Designing a minibinder against citrate lyase holo-[acyl-carrier protein] synthase

The starting design is a helical minibinder of 93 residues that rests two helices and an acidic loop on citrate lyase holo-[acyl-carrier protein] synthase from Peptoniphilus indolicus. All structures and effects here come from computation, not experiment.

Target: MEENLKDNIFNDGSRPSIVEVMDRREERVYQIRQLLNSENCVVCLKLNIPGEVKNNDWILKVFDKAVEKIDKKLLENGIDIEKKSVQNLKTGPEYIFSVIEDSKIIKEYMVEIEEETPIGRLYDIDVETADGSVSRQDINKEERKCFICDKPSKICSSSRAHSVEEMLAYISGLILNEIE

Starting design: NKKDESDSEKQKELEKKIEELEKQLRYILDNPDDDDDEDDYMYAFESIEKLKKEFKKYLSPEQRELLKTYRYYIIRYMKRYGFKGFDEFLKKR

The predicted pose of the binder on its target:
């Protein structure tokens, strides 16, 4: 069991400041708003990685695979991507794109990608509309689960059930198992 | 002398409190955007206001600017997500 605690791939990589992360969060809001209209929705892929390191070669490999899964799911279902942006940012890689399709259908596909594999718990795939975000509750899906204990993620994080170090060791194991 | 020692202890306390605030902010920023919680934002805002009030004399210009920036973004997040109780507080300014 403790082998996962030995392999921490988050020692190297970008360490954006809190202000840099906050700035990107605002830039993302504006980017999404520029894409949104009354007929489309906008999908944003980010990775759920706690701590200071937000980008490195391992993180990018996970991200690239997630992009492939998204594109494949949409292609298989005959859904054309309208506009897209793939950005390899200091604050983490991001994939933002628009589609003209029912936002609940898109959300269902994105949740499927998040749930298909253990590594999918790292995927944070938001679906935005002019009227707000589409939640898992809007499509009768359960809340996100903790990486480690399968409890709702919000309950686990608010109770501080797992340290950042513990989470990063677990995530390192998931990534290494997926890549190898 | 005693005054210099008290100021030194206040500076150390300030540094620890800023570290605590930054941990709170990292916690908020590490959550997925769709899992944001009004209570987390309100707690961070109150922590910033308490720091500004209790350590006013000890904040460097750099620290003042940092706290202003954190406060600015927290307010923007709360307004964007429609956290009602916070809007009423802000209107009093």

Binder helices 1 and 3 flank the target helix bearing Ile18, Met22, Arg25 and Glu26. The loop after helix 1 lies among the target's Arg25, Lys46, Arg144 and Lys154, but also near its Asp124 and Asp126. Each mutant is compared with the template, the best design so far. Substituted residues are always the binder's.

1. Glu22→Leu + Pro32→Glu + Tyr70→Phe + Arg80→Lys gives a poorer predicted binder. Leu22 and Phe70 retain the old packing, while Glu32 pairs with target Arg25 as binder Asp33 lets go. Lys80 lacks the arginine's salt bridge to target Glu26, a plausible cost.

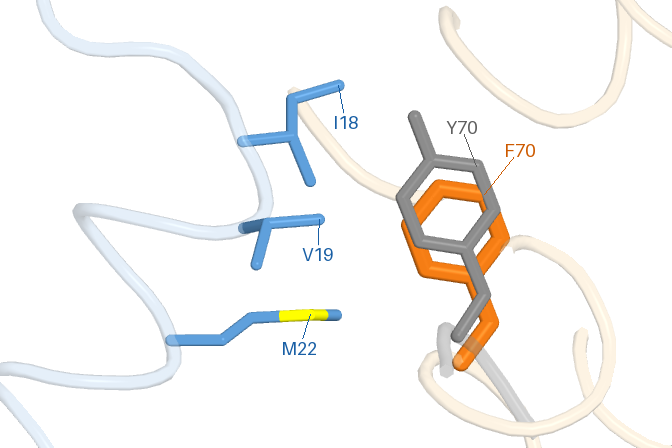
Tyr70→Phe beside target Ile18, Val19 and Met22, with the old side chain gray, the new one orange and the target blue. Dashes in these pictures mark polar contacts in a single prediction; the description keeps to bonds found in a majority of the models.

2. With Arg76→Val + Arg80→Gln, the mutant is a far poorer predicted binder and cannot be placed reliably. Both helix 3 arginines pair with target Glu26 in the template, so removing the two charges together probably costs an anchor.

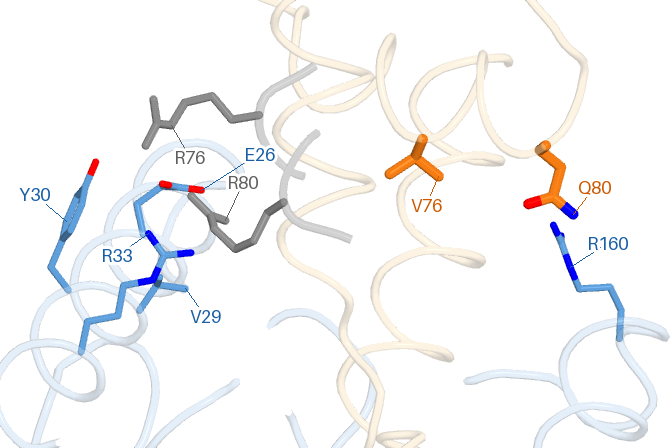
Arg76→Val + Arg80→Gln, overlaid on the template's pose near target Glu26, Val29 and Arg33.

3. Arg26→Trp + Asp34→Lys + Asp35→Glu + Arg64→Lys yields a better predicted binder, which becomes the template. Trp26 trades a hydrogen bond to the target backbone at Pro16 for packing against Ser17, Ile18 and Val21. Position 34 gives up a salt bridge to target Arg144 but no longer sets a negative charge beside Asp124 and Asp126; the lysine hydrogen-bonds to target Ser158. Glu35 and Lys64 make little or no contact. Added packing and reduced repulsion could both contribute.

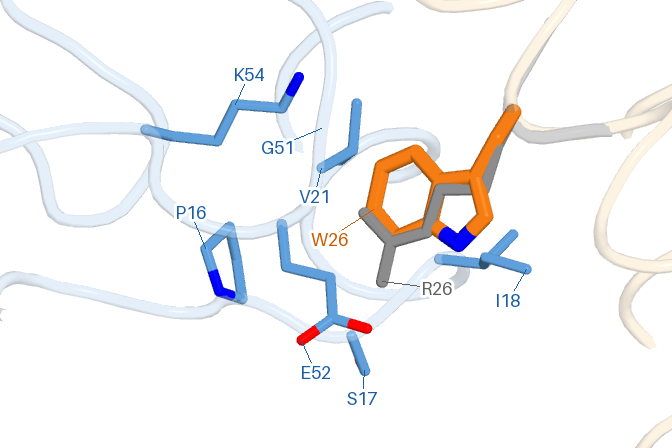
Arg26→Trp among target Pro16, Ser17, Ile18 and Val21.

4. Glu22→Val + Tyr27→Arg + Tyr70→Phe + Arg76→Tyr is a far poorer predicted binder. Arg27 abandons the tyrosine's contacts with target Ser157 and puts a positive charge beside Arg160, where repulsion is likely. Tyr76 touches target Glu26 without a salt bridge, Val22 only grazes target Ile18, and Phe70 loses target Val19.

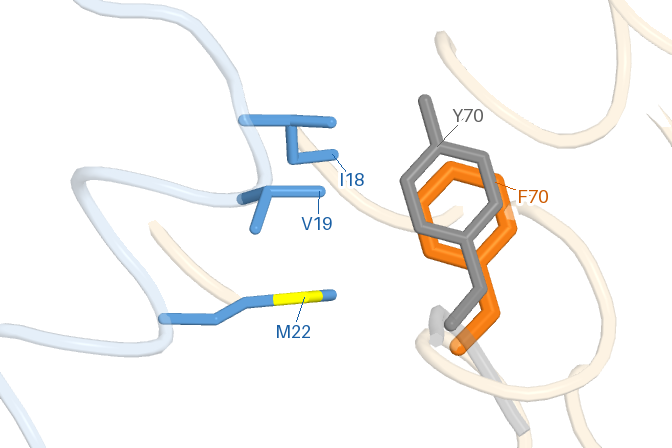
Tyr70→Phe near target Ile18, Val19 and Met22.

5. A far poorer predicted binder, with no dependable pose, results from Ile28→Arg + Ile74→Asp. The isoleucines only brush target Arg25 and Met22, so lost contacts explain little. They may support the binder's own fold, which charged replacements could disturb.

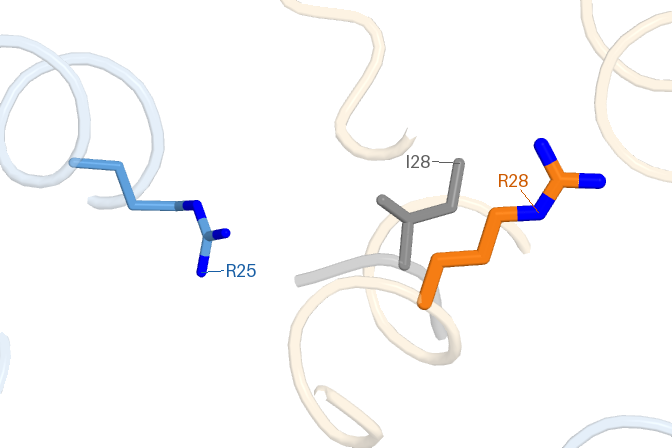
Ile28→Arg near target Arg25.

6. Asp30→Thr + Leu66→Phe makes a far poorer predicted binder whose placement is uncertain. Asp30, ending helix 1, packs against target Pro50, hydrogen-bonds to the Gly51 backbone and pairs with Lys54. Neutral threonine cannot supply that salt bridge. Leu66 scarcely reaches target Val19, but a bulkier ring there may share the blame.

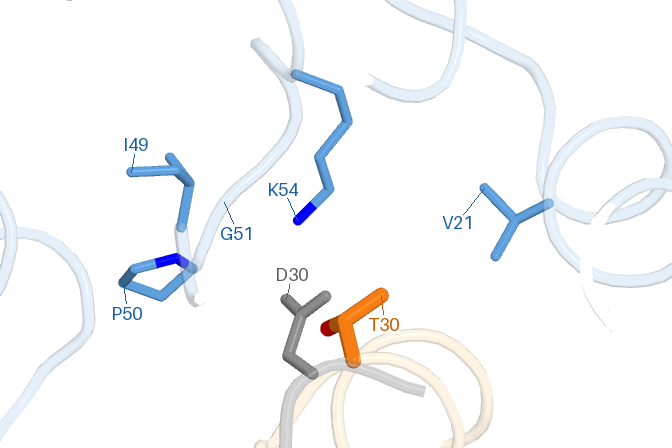
Asp30→Thr beside target Pro50, Gly51 and Lys54.

7. Asn31→Gln + Thr69→His produces a better predicted binder and is carried forward as the template. Gln31 keeps the hydrogen bond to target Ser157 and adds one from its backbone to Arg25. His69 still packs on target Val19 and takes over hydrogen bonding to Asp23 from binder Tyr73, which now bonds to target Arg25. The binder's Leu29 backbone and Asp36 also engage that arginine, and this richer network may explain the gain.

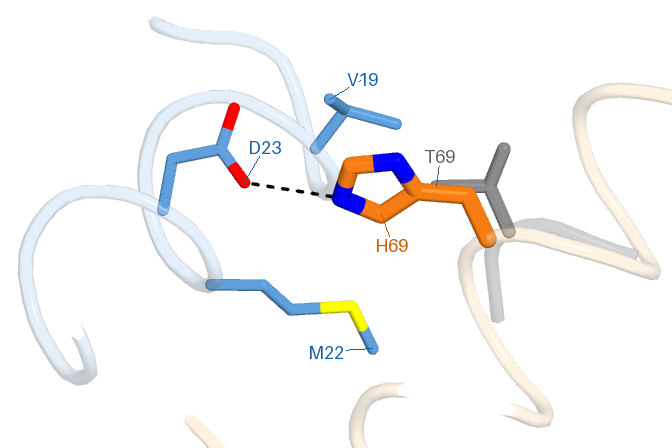
Thr69→His beside target Val19, Met22 and Asp23.

8. Tyr27→Glu + Tyr73→Trp + Arg76→Glu + Tyr81→Ile leaves a far poorer predicted binder. Glu27 pairs with target Arg160 but forfeits hydrogen bonds to Ser157 and Ser158. Trp73 holds target Met22 while losing Arg25 and Glu26, and Glu76 replaces a salt bridge to target Glu26 with a like charge. Position 81 has little contact either way. The new ion pair apparently cannot offset these losses.

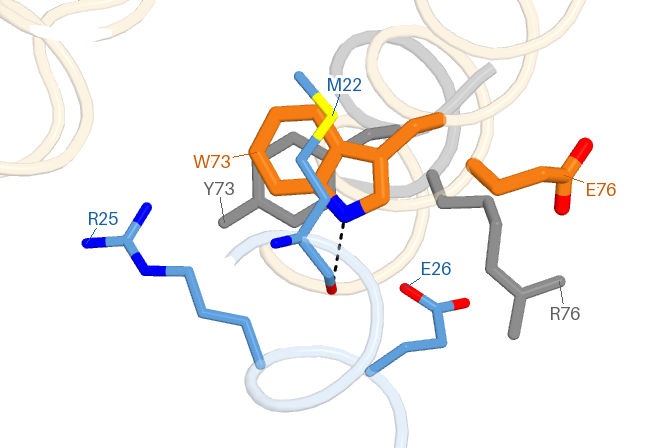
Tyr73→Trp + Arg76→Glu along target Met22, Arg25 and Glu26.

9. The mutant Tyr70→Phe + Arg76→Gly is a poorer predicted binder. Phe70 packs on target Ile18 and Met22 as the tyrosine does. Glycine loses target Glu26 and tends to destabilize helices, making it the likelier cause, although neither substitution is tested alone.

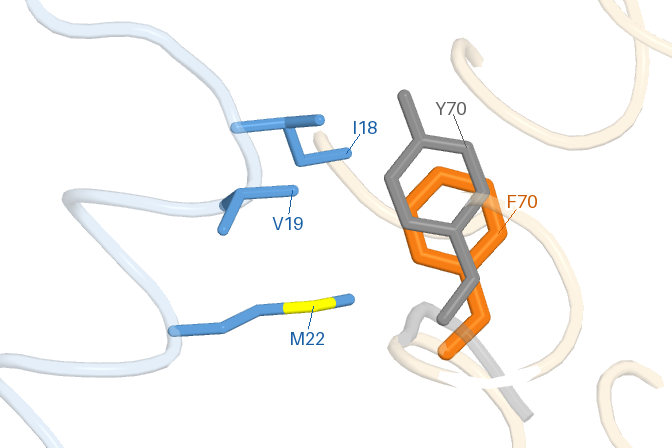
Tyr70→Phe against target Ile18, Val19 and Met22.

10. Glu22→Arg + Leu29→Gln + Asp33→Glu + Glu35→Ser gives a far poorer predicted binder. Leu29 packs on target Val21, Met22 and Arg25; glutamine brings a polar group into this largely hydrophobic patch and loses Met22. Glu33 keeps target Arg25 but drops Arg28, and Ser35 gives up the salt bridge Glu35 now makes with target Arg144. Arg22 finds target Glu52, seemingly too little compensation.

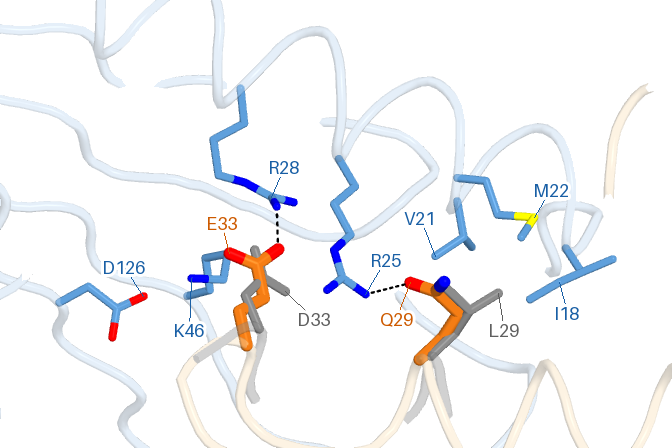
Leu29→Gln + Asp33→Glu around target Val21, Met22, Arg25 and Arg28.

11. After Lys3→Pro + Tyr27→Phe + Arg76→Ser + Lys91→Glu, predicted binding is about unchanged, and the template stays. Phe27 loses the hydrogen bonds but still packs on target Ser157 and Arg160, suggesting that the ring matters more than the hydroxyl. Ser76 hydrogen-bonds to target Glu26 in place of the salt bridge. Positions 3 and 91 make no lasting target contact.

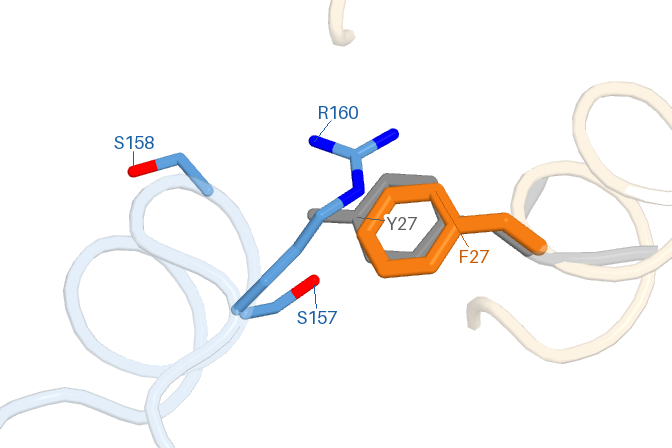
Tyr27→Phe beside target Ser157, Ser158 and Arg160.

12. Glu22→Gln + Asp33→Ser + Asp36→Glu + Tyr73→Phe is a comparable predicted binder and is not adopted. Gln22 still packs on target Ile18, Glu36 preserves the salt bridge to target Arg25, and Phe73 retains the ring's packing without its hydrogen bond. Ser33 exchanges salt bridges to target Arg25 and Arg28 for a hydrogen bond to Asp126, so this charge appears replaceable.

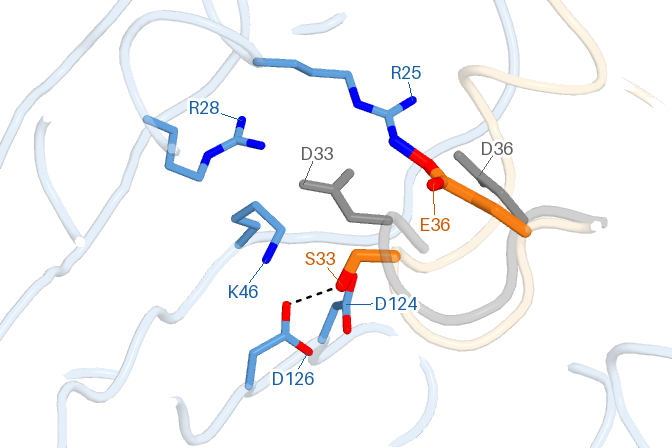
Asp33→Ser + Asp36→Glu near target Arg25, Arg28 and Asp126.

13. From Lys23→Pro + Arg76→Ser comes a poorer predicted binder. Here Ser76 hardly reaches target Glu26, and binder Tyr41 loses its hydrogen bond to target Arg25. Position 23 makes no lasting target contact, but since mutant 11 tolerates Ser76, suspicion falls on proline distorting helix 1.

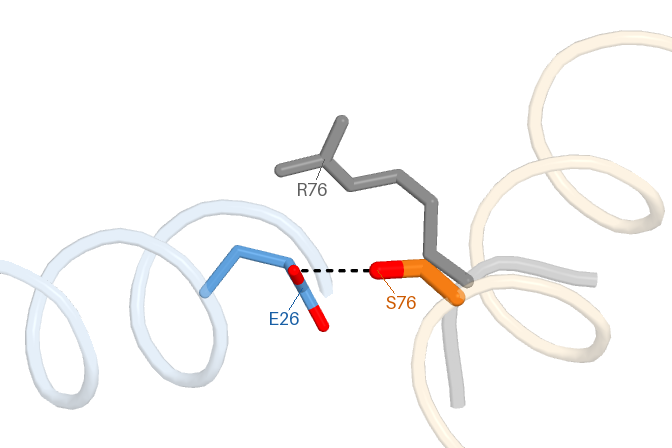
Arg76→Ser near target Glu26.

14. Glu22→Phe + Asp33→Ala + Glu35→Asn + Arg76→Gln is a far poorer predicted binder. Phe22 leaves target Ile18, and the other substitutions remove salt bridges to target Arg25, Arg28, Arg144 and Glu26. The binder shifts, and its Leu25 comes off target Ile18 and Met22. Losing several charge pairs at once may be what unseats it.

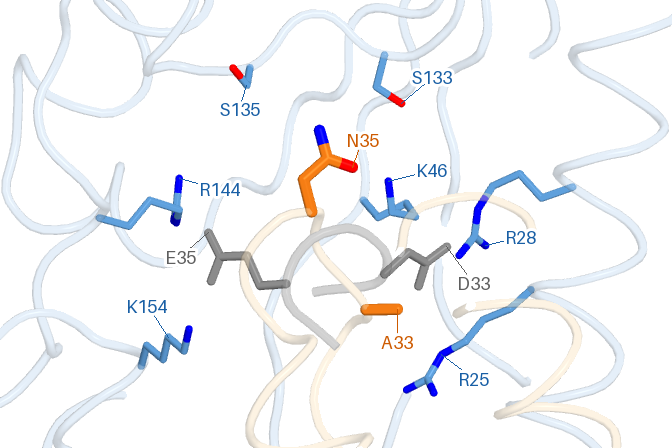
Asp33→Ala + Glu35→Asn among target Arg25, Arg28, Arg144 and Lys154.

15. Trp26→Arg + Tyr27→Phe + Gln31→Leu + Tyr41→Leu leaves predicted binding much the same, so the template stands. Arg26 regains the target's Pro16 backbone, Phe27 keeps its packing, and Leu31 retains the backbone bond to target Arg25 but loses Ser157. Leu41 releases target Arg25, while binder Asp40 gains a salt bridge to target Arg160. Unless that bridge masks losses, the earlier gains depend little on the Trp26 and Gln31 side chains.

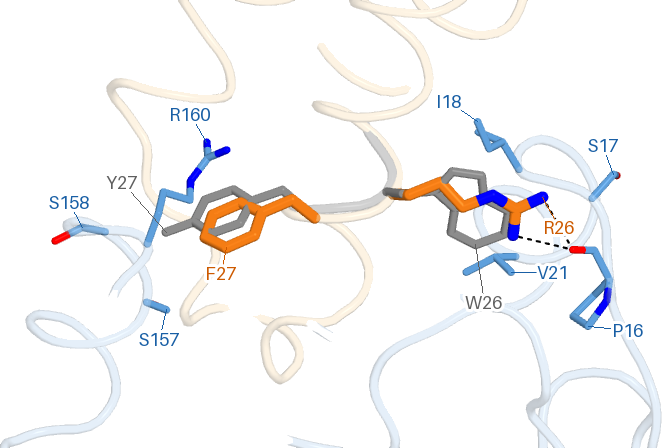
Trp26→Arg + Tyr27→Phe near target Pro16, Ile18, Ser157 and Arg160.

The best design is mutant 7, a better predicted binder than the start, with a confidently modelled interface. It carries Arg26→Trp + Asn31→Gln + Asp34→Lys + Asp35→Glu + Arg64→Lys + Thr69→His.

Final design: NKKDESDSEKQKELEKKIEELEKQLWYILDQPDKEDDEDDYMYAFESIEKLKKEFKKYLSPEQKELLKHYRYYIIRYMKRYGFKGFDEFLKKR

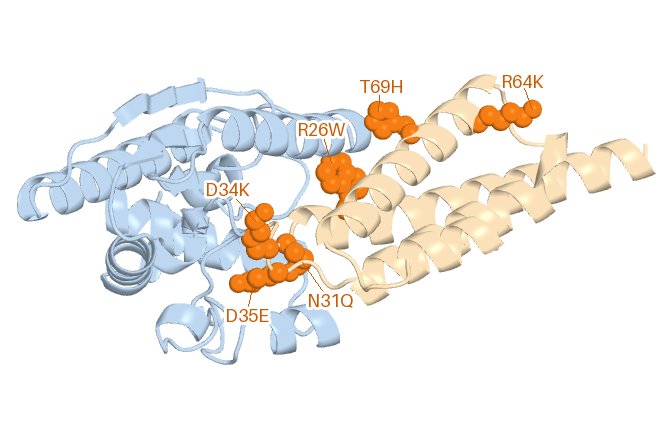
The final complex, with the target pale blue, the binder pale orange and side chains that differ from the start as orange spheres.

What does this target want? Because substitutions come in groups, each preference is an inference. The predictions favor hydrophobic cover for target Ile18, Val21 and Met22, supplied by binder Leu25, Leu29 and rings at 70 and 73, with either tryptophan or arginine at 26. Binder position 27 suits an aromatic ring against target Ser157 and Arg160, and His69 offers a hydrogen bond to target Asp23.

Around this core, the predictions favor matched charges: binder Asp30 for target Lys54, Glu35 for target Arg144, an acid at 36 for target Arg25, and Arg80, preferably with Arg76, for target Glu26. Binder Lys34, which pairs with target Glu128 in the final model, appears to suit its acidic surroundings. They disfavor charge at binder positions 27, 28 and 74, a polar side chain at 29, proline or glycine within the contacting stretches of helix, and stripping several salt bridges at once.